# Minibinder mutants against UPF0201 protein GKC02_04435

The target was the archaeal UPF0201 protein GKC02_04435.

Target sequence: MPQVTVRVSCFPTEDPEKVKQAILNIFPGSAFEKGETGYFAKTTSLERFKEVLRDLRILDTARTRLLKGREGNRTAFALNKQVAYVGKVSFVEERLALGSIDVVIDDVELGAVIDDIAPKTVDGEIP

Starting binder: MLEMKSIVKAKKLKNGKFLVYILVKIYDEDDENDYTFGMGPNGKEISKEELKELIEDLKEEFGEPEFIEDEDEDSEELKEFFKKIIQ

Structure prediction before any mutation:
Amino acid sequence: MPQVTVRVSCFPTEDPEKVKQAILNIFPGSAFEKGETGYFAKTTSLERFKEVLRDLRILDTARTRLLKGREGNRTAFALNKQVAYVGKVSFVEERLALGSIDVVIDDVELGAVIDDIAPKTVDGEIP
Amino acid sequence: MLEMKSIVKAKKLKNGKFLVYILVKIYDEDDENDYTFGMGPNGKEISKEELKELIEDLKEEFGEPEFIEDEDEDSEELKEFFKKIIQ
């Protein structure tokens, strides 16, 4: 099973419940733990994340980002907090003023996990 | 798609710092809904220099911030301050 670890900053002026909801919109069922400047969350489910990527038709972008962040059996990437709050996904590469949602996926068969999340497409279609 | 706009409310404190609230308004064109992110129960006390840096960061990410007028005695001064650092 994939191990999904999420880290999110909670800026002092942000509503903590909305920050947590942003994560739950993409990774429902996550278990939260309070950190020093935000929250950590853990789940083993990628089903909602996969659904959102397909609904938004951004599989090519997602695949590129999952592969770019890969080191062995682990990949790391970041998502926009505000976009996640409305139930969507936007990948970020640069530092954001209010921080980001930082995601790490660990699996001994990570290649297969990445293929399941964001399969290769041909002319915008999954073969 | 999503349109985002930052909004800053700031009150100058007697100690020379600012009590600042930040929110992001999100308009989702797909379902024509408005969302508000970042408006928590607390403001943050920051220095004038920190506020200037924050405004520049928000400008890069969301475009020119919108300022909500504080109705206490320092509102006009804050408007001038934000004009200087934004322009």

All structures and binding outcomes here were computed, and none rests on a laboratory measurement.

## The target's Pro12 loop and neighbouring helices

K44L was predicted to bind more tightly than the starting binder. Lys44, on the binder's fourth strand, had rested against target Phe11 and Pro12, and leucine kept the Pro12 contact. An uncharged, nonpolar side chain probably suited this hydrophobic patch better. The mutant became the best design so far.

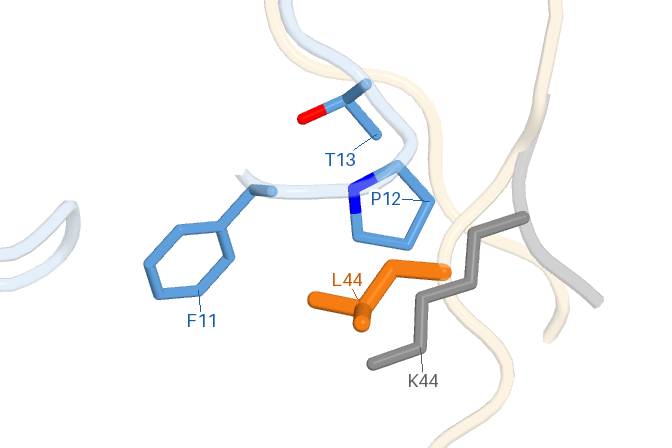
K44L beside target Phe11, Pro12 and Thr13, with the old side chain in gray, the new one in orange and target residues in blue. Here and below, any dashes link polar atoms that lie close in one sampled model; the text goes by what most predictions agree on, which may be fewer bonds.

With F37W, predicted affinity decreased sharply. Phe37, on the binder's third strand, had nestled among target Glu14, Lys18, Val19, Lys81, Gln82 and Tyr85, whereas tryptophan only grazed Lys18 and Tyr85. Binder Asp28 and Asp30 also lost their salt bridges to target Lys88, while binder Thr36 and Met39 found new contacts. The binder appeared to have shifted, though the contacts did not reveal why. The mutation was not kept.

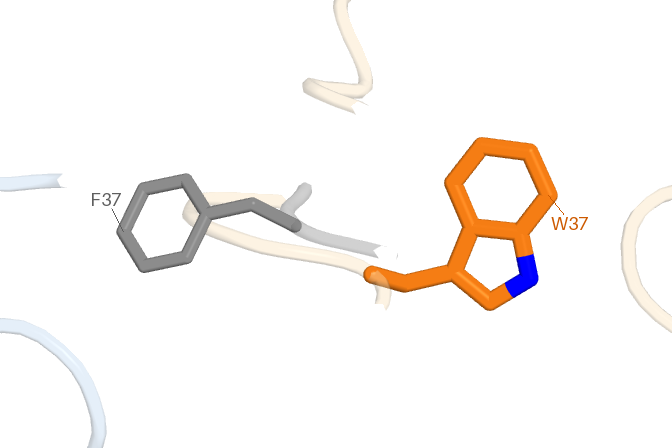
F37W, with the old binder laid onto the new pose and no target residue near enough to be drawn.

N42K left predicted binding unchanged. Asn42, in a binder loop, had touched target Pro12 and formed a backbone hydrogen bond with it. Lysine retained the touch without the bond, apparently at little cost, and asparagine stayed in the design.

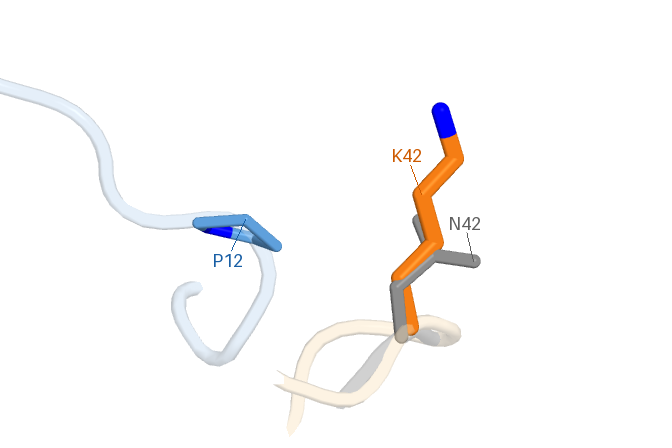
N42K next to target Pro12.

## Charged contacts and the central strands

D28E and D57N together were predicted to be harmful. On the binder's second strand, the longer Glu28 preserved the salt bridge to target Lys88, but nearby Asp30 lost its own. In the binder's first helix, neutral Asn57 still touched target Ala97 but gave up the aspartate's salt bridge to Arg95. Weaker charge pairing was a plausible cause, although neither mutation could be blamed individually. Both were discarded.

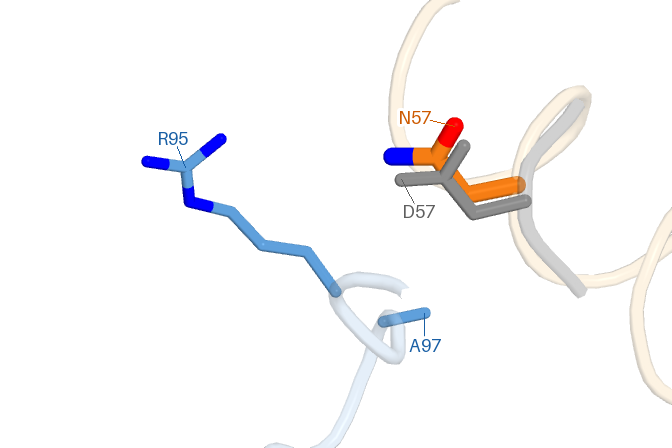
D57N with target Arg95 and Ala97.

The mutant carrying V24Y and F37V was predicted to bind far more weakly, and no reliable complex emerged. Val24, on the binder's second strand, had lain against target Gln82, which Phe37 also touched. Tyrosine may have crowded this area, or valine may have left the aromatic ring's pocket underfilled. The pair did not separate these possibilities and was dropped.

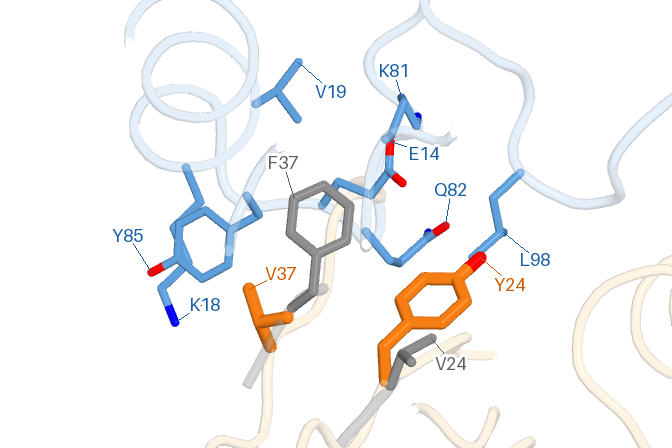
V24Y and F37V laid onto the earlier design's pose, among target Glu14, Lys18, Val19, Lys81, Gln82, Tyr85 and Leu98.

G40R was expected to hurt greatly, leaving the binder's placement uncertain. Gly40, in the loop after the third strand, had made a backbone hydrogen bond with target Thr13. Glycine allows close approach and backbone angles that other residues disfavor, and arginine may have denied the loop either advantage. Glycine was retained.

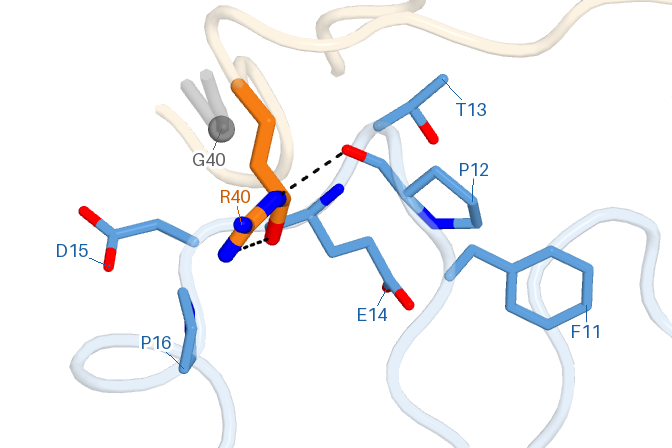
G40R beside the target stretch from Phe11 to Pro16.

Predicted binding was strongly reduced by V20K, which also yielded no trustworthy arrangement of the two proteins. Val20, on the binder's second strand, had only brushed target Thr13, so losing that contact hardly explained the result. A charged side chain may instead have disturbed the binder's own packing. Valine stayed.

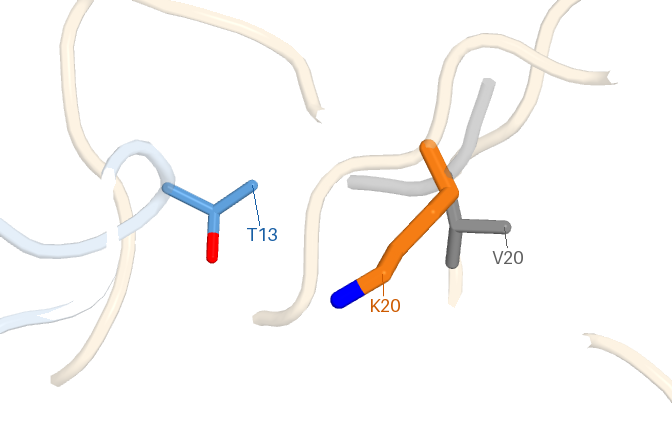
V20K near target Thr13.

F37Y caused a large decrease in predicted affinity and was set aside. Tyrosine made only glancing contact with target Lys18 and Tyr85, while binder Met39 took over contacts with Glu14, Lys18 and Val19. The salt bridges to target Lys88 disappeared, as did the contact between binder Met4 and target Val83. The added hydroxyl may have lacked a suitable partner in the pocket.

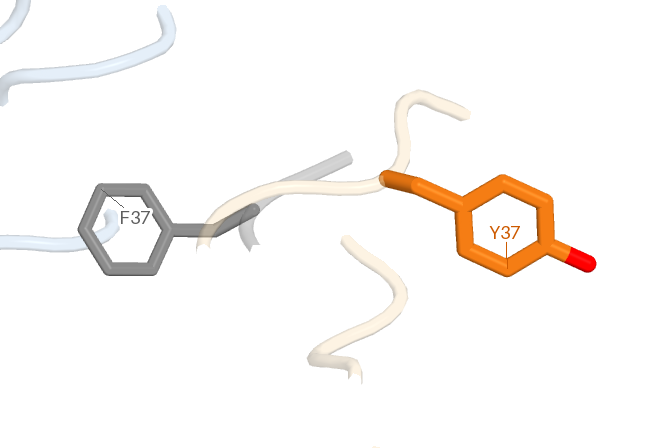
F37Y, with the old binder laid onto the new pose and no target residue within drawing range.

## From target Val86 across to Ala97

Combining M1G with D31R was predicted to be helpful. Binder position 1 had no lasting target contact with either residue, nor did Asp31 in the loop after the second strand. Arg31, however, hydrogen-bonded to the backbone of target Val86, despite bringing its positive charge near target Lys88. That bond offered the likeliest explanation, but the mutations were never tested apart. Both entered the best design so far.

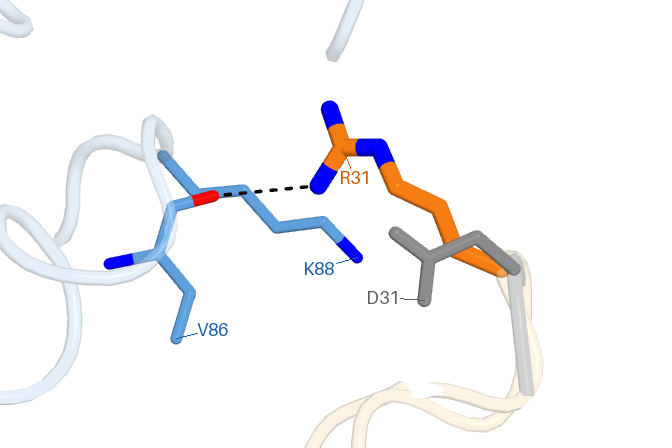
D31R with target Val86 and Lys88.

Y35E was predicted to bind more weakly and was not adopted. Glutamate, on the binder's third strand, still touched target Tyr85 and Val86, but presumably covered these largely nonpolar side chains less well than an aromatic ring. Binder Arg31 also lost its hydrogen bond to the Val86 backbone.

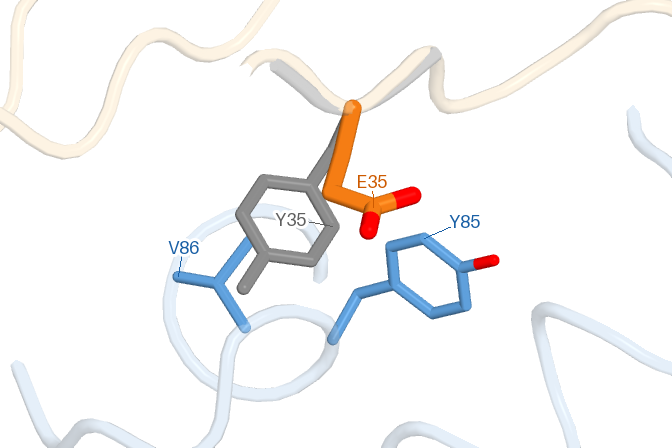
Y35E against target Tyr85 and Val86.

Predicted affinity decreased with E61L. Glu61, in the binder's first helix, had leaned on target Leu96 and Ala97 and hydrogen-bonded to the Ala97 backbone. Leucine, which has no polar group for such a bond, touched only Leu96. A new contact between binder Phe62 and target Leu98 apparently did not compensate, and glutamate remained.

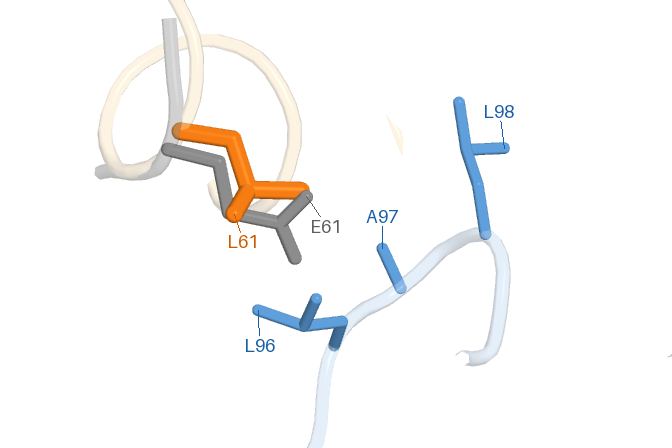
E61L alongside target Leu96, Ala97 and Leu98.

F37W, now made in the design carrying M1G and D31R, was predicted to bind far more tightly. Tryptophan kept phenylalanine's contacts with target Lys18, Val19, Lys81, Gln82 and Tyr85, also reached Glu14 and Ala22, and hydrogen-bonded to Glu14. Binder Asn42 gained a backbone bond to target Thr13. The larger indole ring probably filled the pocket more completely while supplying a hydrogen-bond donor. Its opposite outcome earlier suggested that seating the ring depended on the rest of the binder, perhaps on anchoring by Arg31, though the contacts did not establish this. The mutant became the best design so far.

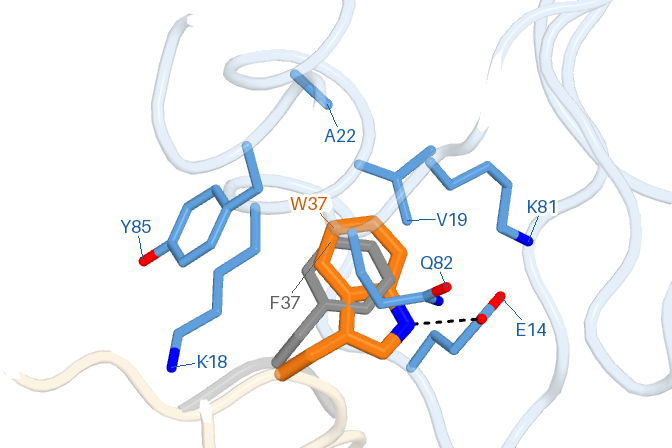
F37W among target Glu14, Lys18, Val19, Ala22, Lys81, Gln82 and Tyr85.

E61A was expected to hurt and was not carried forward. Alanine kept no stable target contact, giving up Leu96, Ala97 and the backbone hydrogen bond. Binder Phe62 picked up target Gln82, but binder Val24 lost it, and binder Leu44 lost target Phe11. Together with the leucine result, this suggested that position 61 needed both reach and a polar tip.

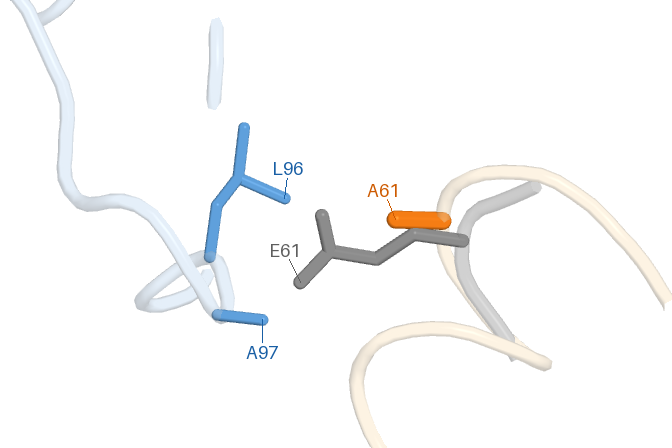
E61A opposite target Leu96 and Ala97.

## Around target Thr13 and Lys18

I22V with M39E was predicted to be harmless. The smaller Val22, on the binder's second strand, still touched target Leu98. Loop residue Glu39 kept methionine's backbone bond to target Thr13 and added a salt bridge to target Lys18, while binder Leu58 gained contact with target Ala97. These additions brought no net predicted benefit, and neither mutation was kept.

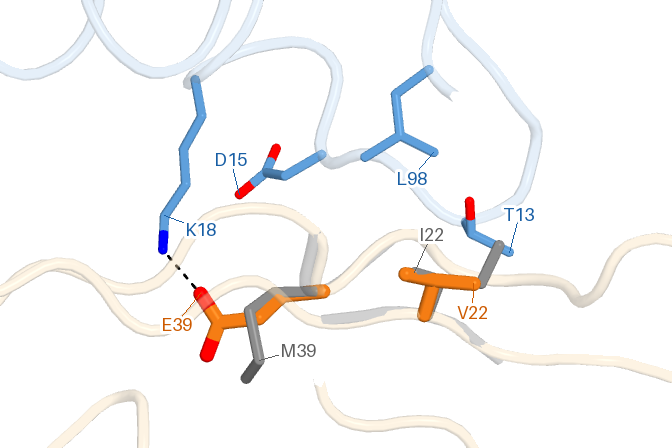
I22V and M39E with target Thr13, Asp15, Lys18 and Leu98.

Predicted binding was unchanged when M39E was paired with E53Q. Binder Glu39 again bonded to target Thr13 and Lys18. Position 53, in the binder's first helix, had no persistent target contact as glutamate or glutamine, so its charge probably mattered little. The pair was left out.

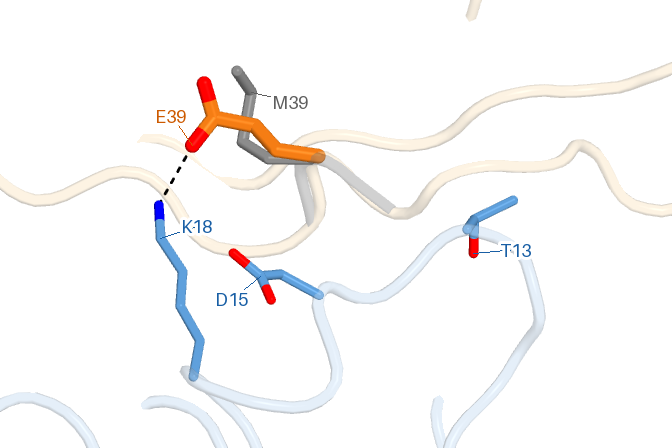
M39E, from the mutant with E53Q, near target Thr13, Asp15 and Lys18.

M39E alone was expected neither to help nor to hurt. The backbone bond to target Thr13 persisted and the salt bridge to Lys18 formed again. The cost of stripping water from the charges may have offset their attraction. This result also suggested that I22V and E53Q had been roughly neutral. Methionine was retained.

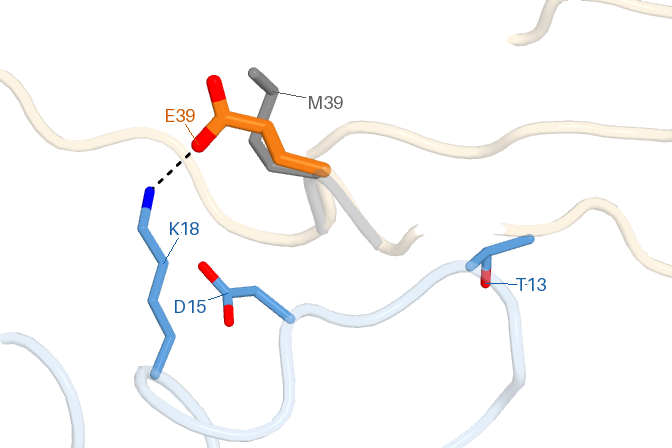
M39E alone with target Thr13, Asp15 and Lys18.

W37H was predicted to be very harmful. Histidine touched only target Tyr85, losing the Glu14 hydrogen bond and the rest of the pocket. The backbone bonds from binder Gly38 to target Asp15 and from Met39 to Thr13 vanished, along with binder Ile22's contact with target Leu98. The smaller, more polar ring seemed unable to hold the adjoining loop against the target, and tryptophan stayed.

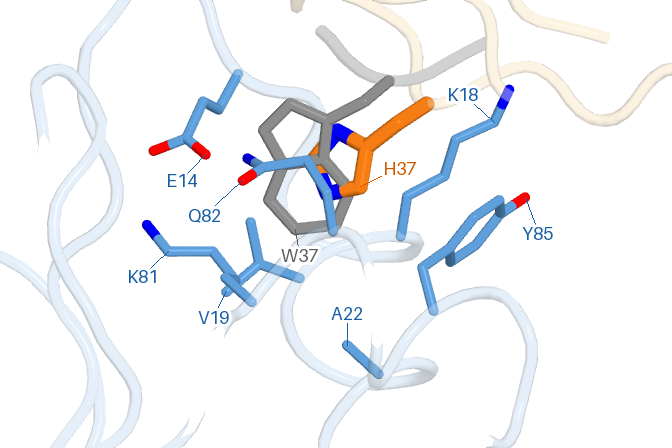
W37H amid target Glu14, Lys18, Val19, Ala22, Lys81, Gln82 and Tyr85.

M39E plus N42K left predicted affinity about the same. Binder Glu39 again paired with target Lys18. Lys42 lost asparagine's packing against target Pro12 but preserved the backbone bonds to Pro12 and Thr13, which need no particular side chain. Neither mutation was adopted.

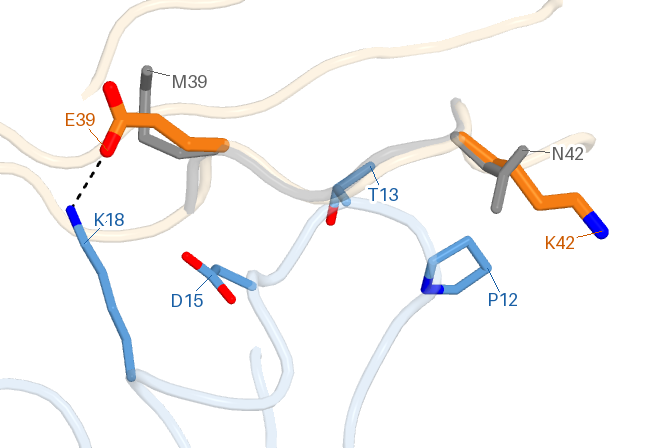
M39E and N42K with target Pro12, Thr13, Asp15 and Lys18.

## The complete interface

The best design overall carried M1G, D31R, F37W and K44L. It was predicted to bind far more tightly than the starting binder, with a confidently modelled interface.

Final binder: GLEMKSIVKAKKLKNGKFLVYILVKIYDEDRENDYTWGMGPNGLEISKEELKELIEDLKEEFGEPEFIEDEDEDSEELKEFFKKIIQ

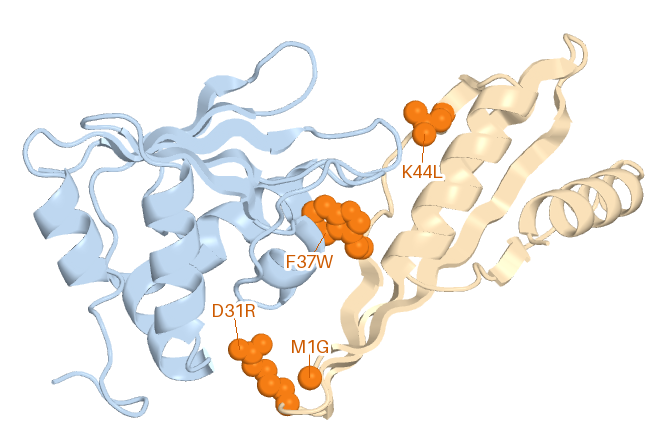
The final complex, with the target in pale blue, the binder in pale orange and side chains that differ from the start as orange spheres.

The predictions favored a large, mostly nonpolar aromatic at binder position 37, in the pocket between the target helices bearing Lys18 and Gln82. Tryptophan, bonded to target Glu14, did best, but only once M1G and D31R were present. Phenylalanine served without them, whereas tyrosine and histidine fared poorly.

Around this anchor, the predictions favored leucine at binder position 44 against target Phe11 and Pro12, and tyrosine at 35 over target Tyr85 and Val86. Binder Leu2, Met4, Val24 and Ile26 supplied further nonpolar cover for target Gln82, Val83 and Val86, although none was tested alone. The loop spanning binder residues 38 to 42 held the target mainly through its backbone, tolerating changes at 39 and 42 while favoring glycine at 40.

At the edges, the preferred design used Glu61 and Arg31 to reach the backbone of target Ala97 and Val86, and Asp28 and Asp30 to pair with target Lys88. The predictions argued against leucine or alanine at binder position 61 and against the charges introduced at 20, 35 and 40, and they gave no reward for an extra salt bridge to target Lys18.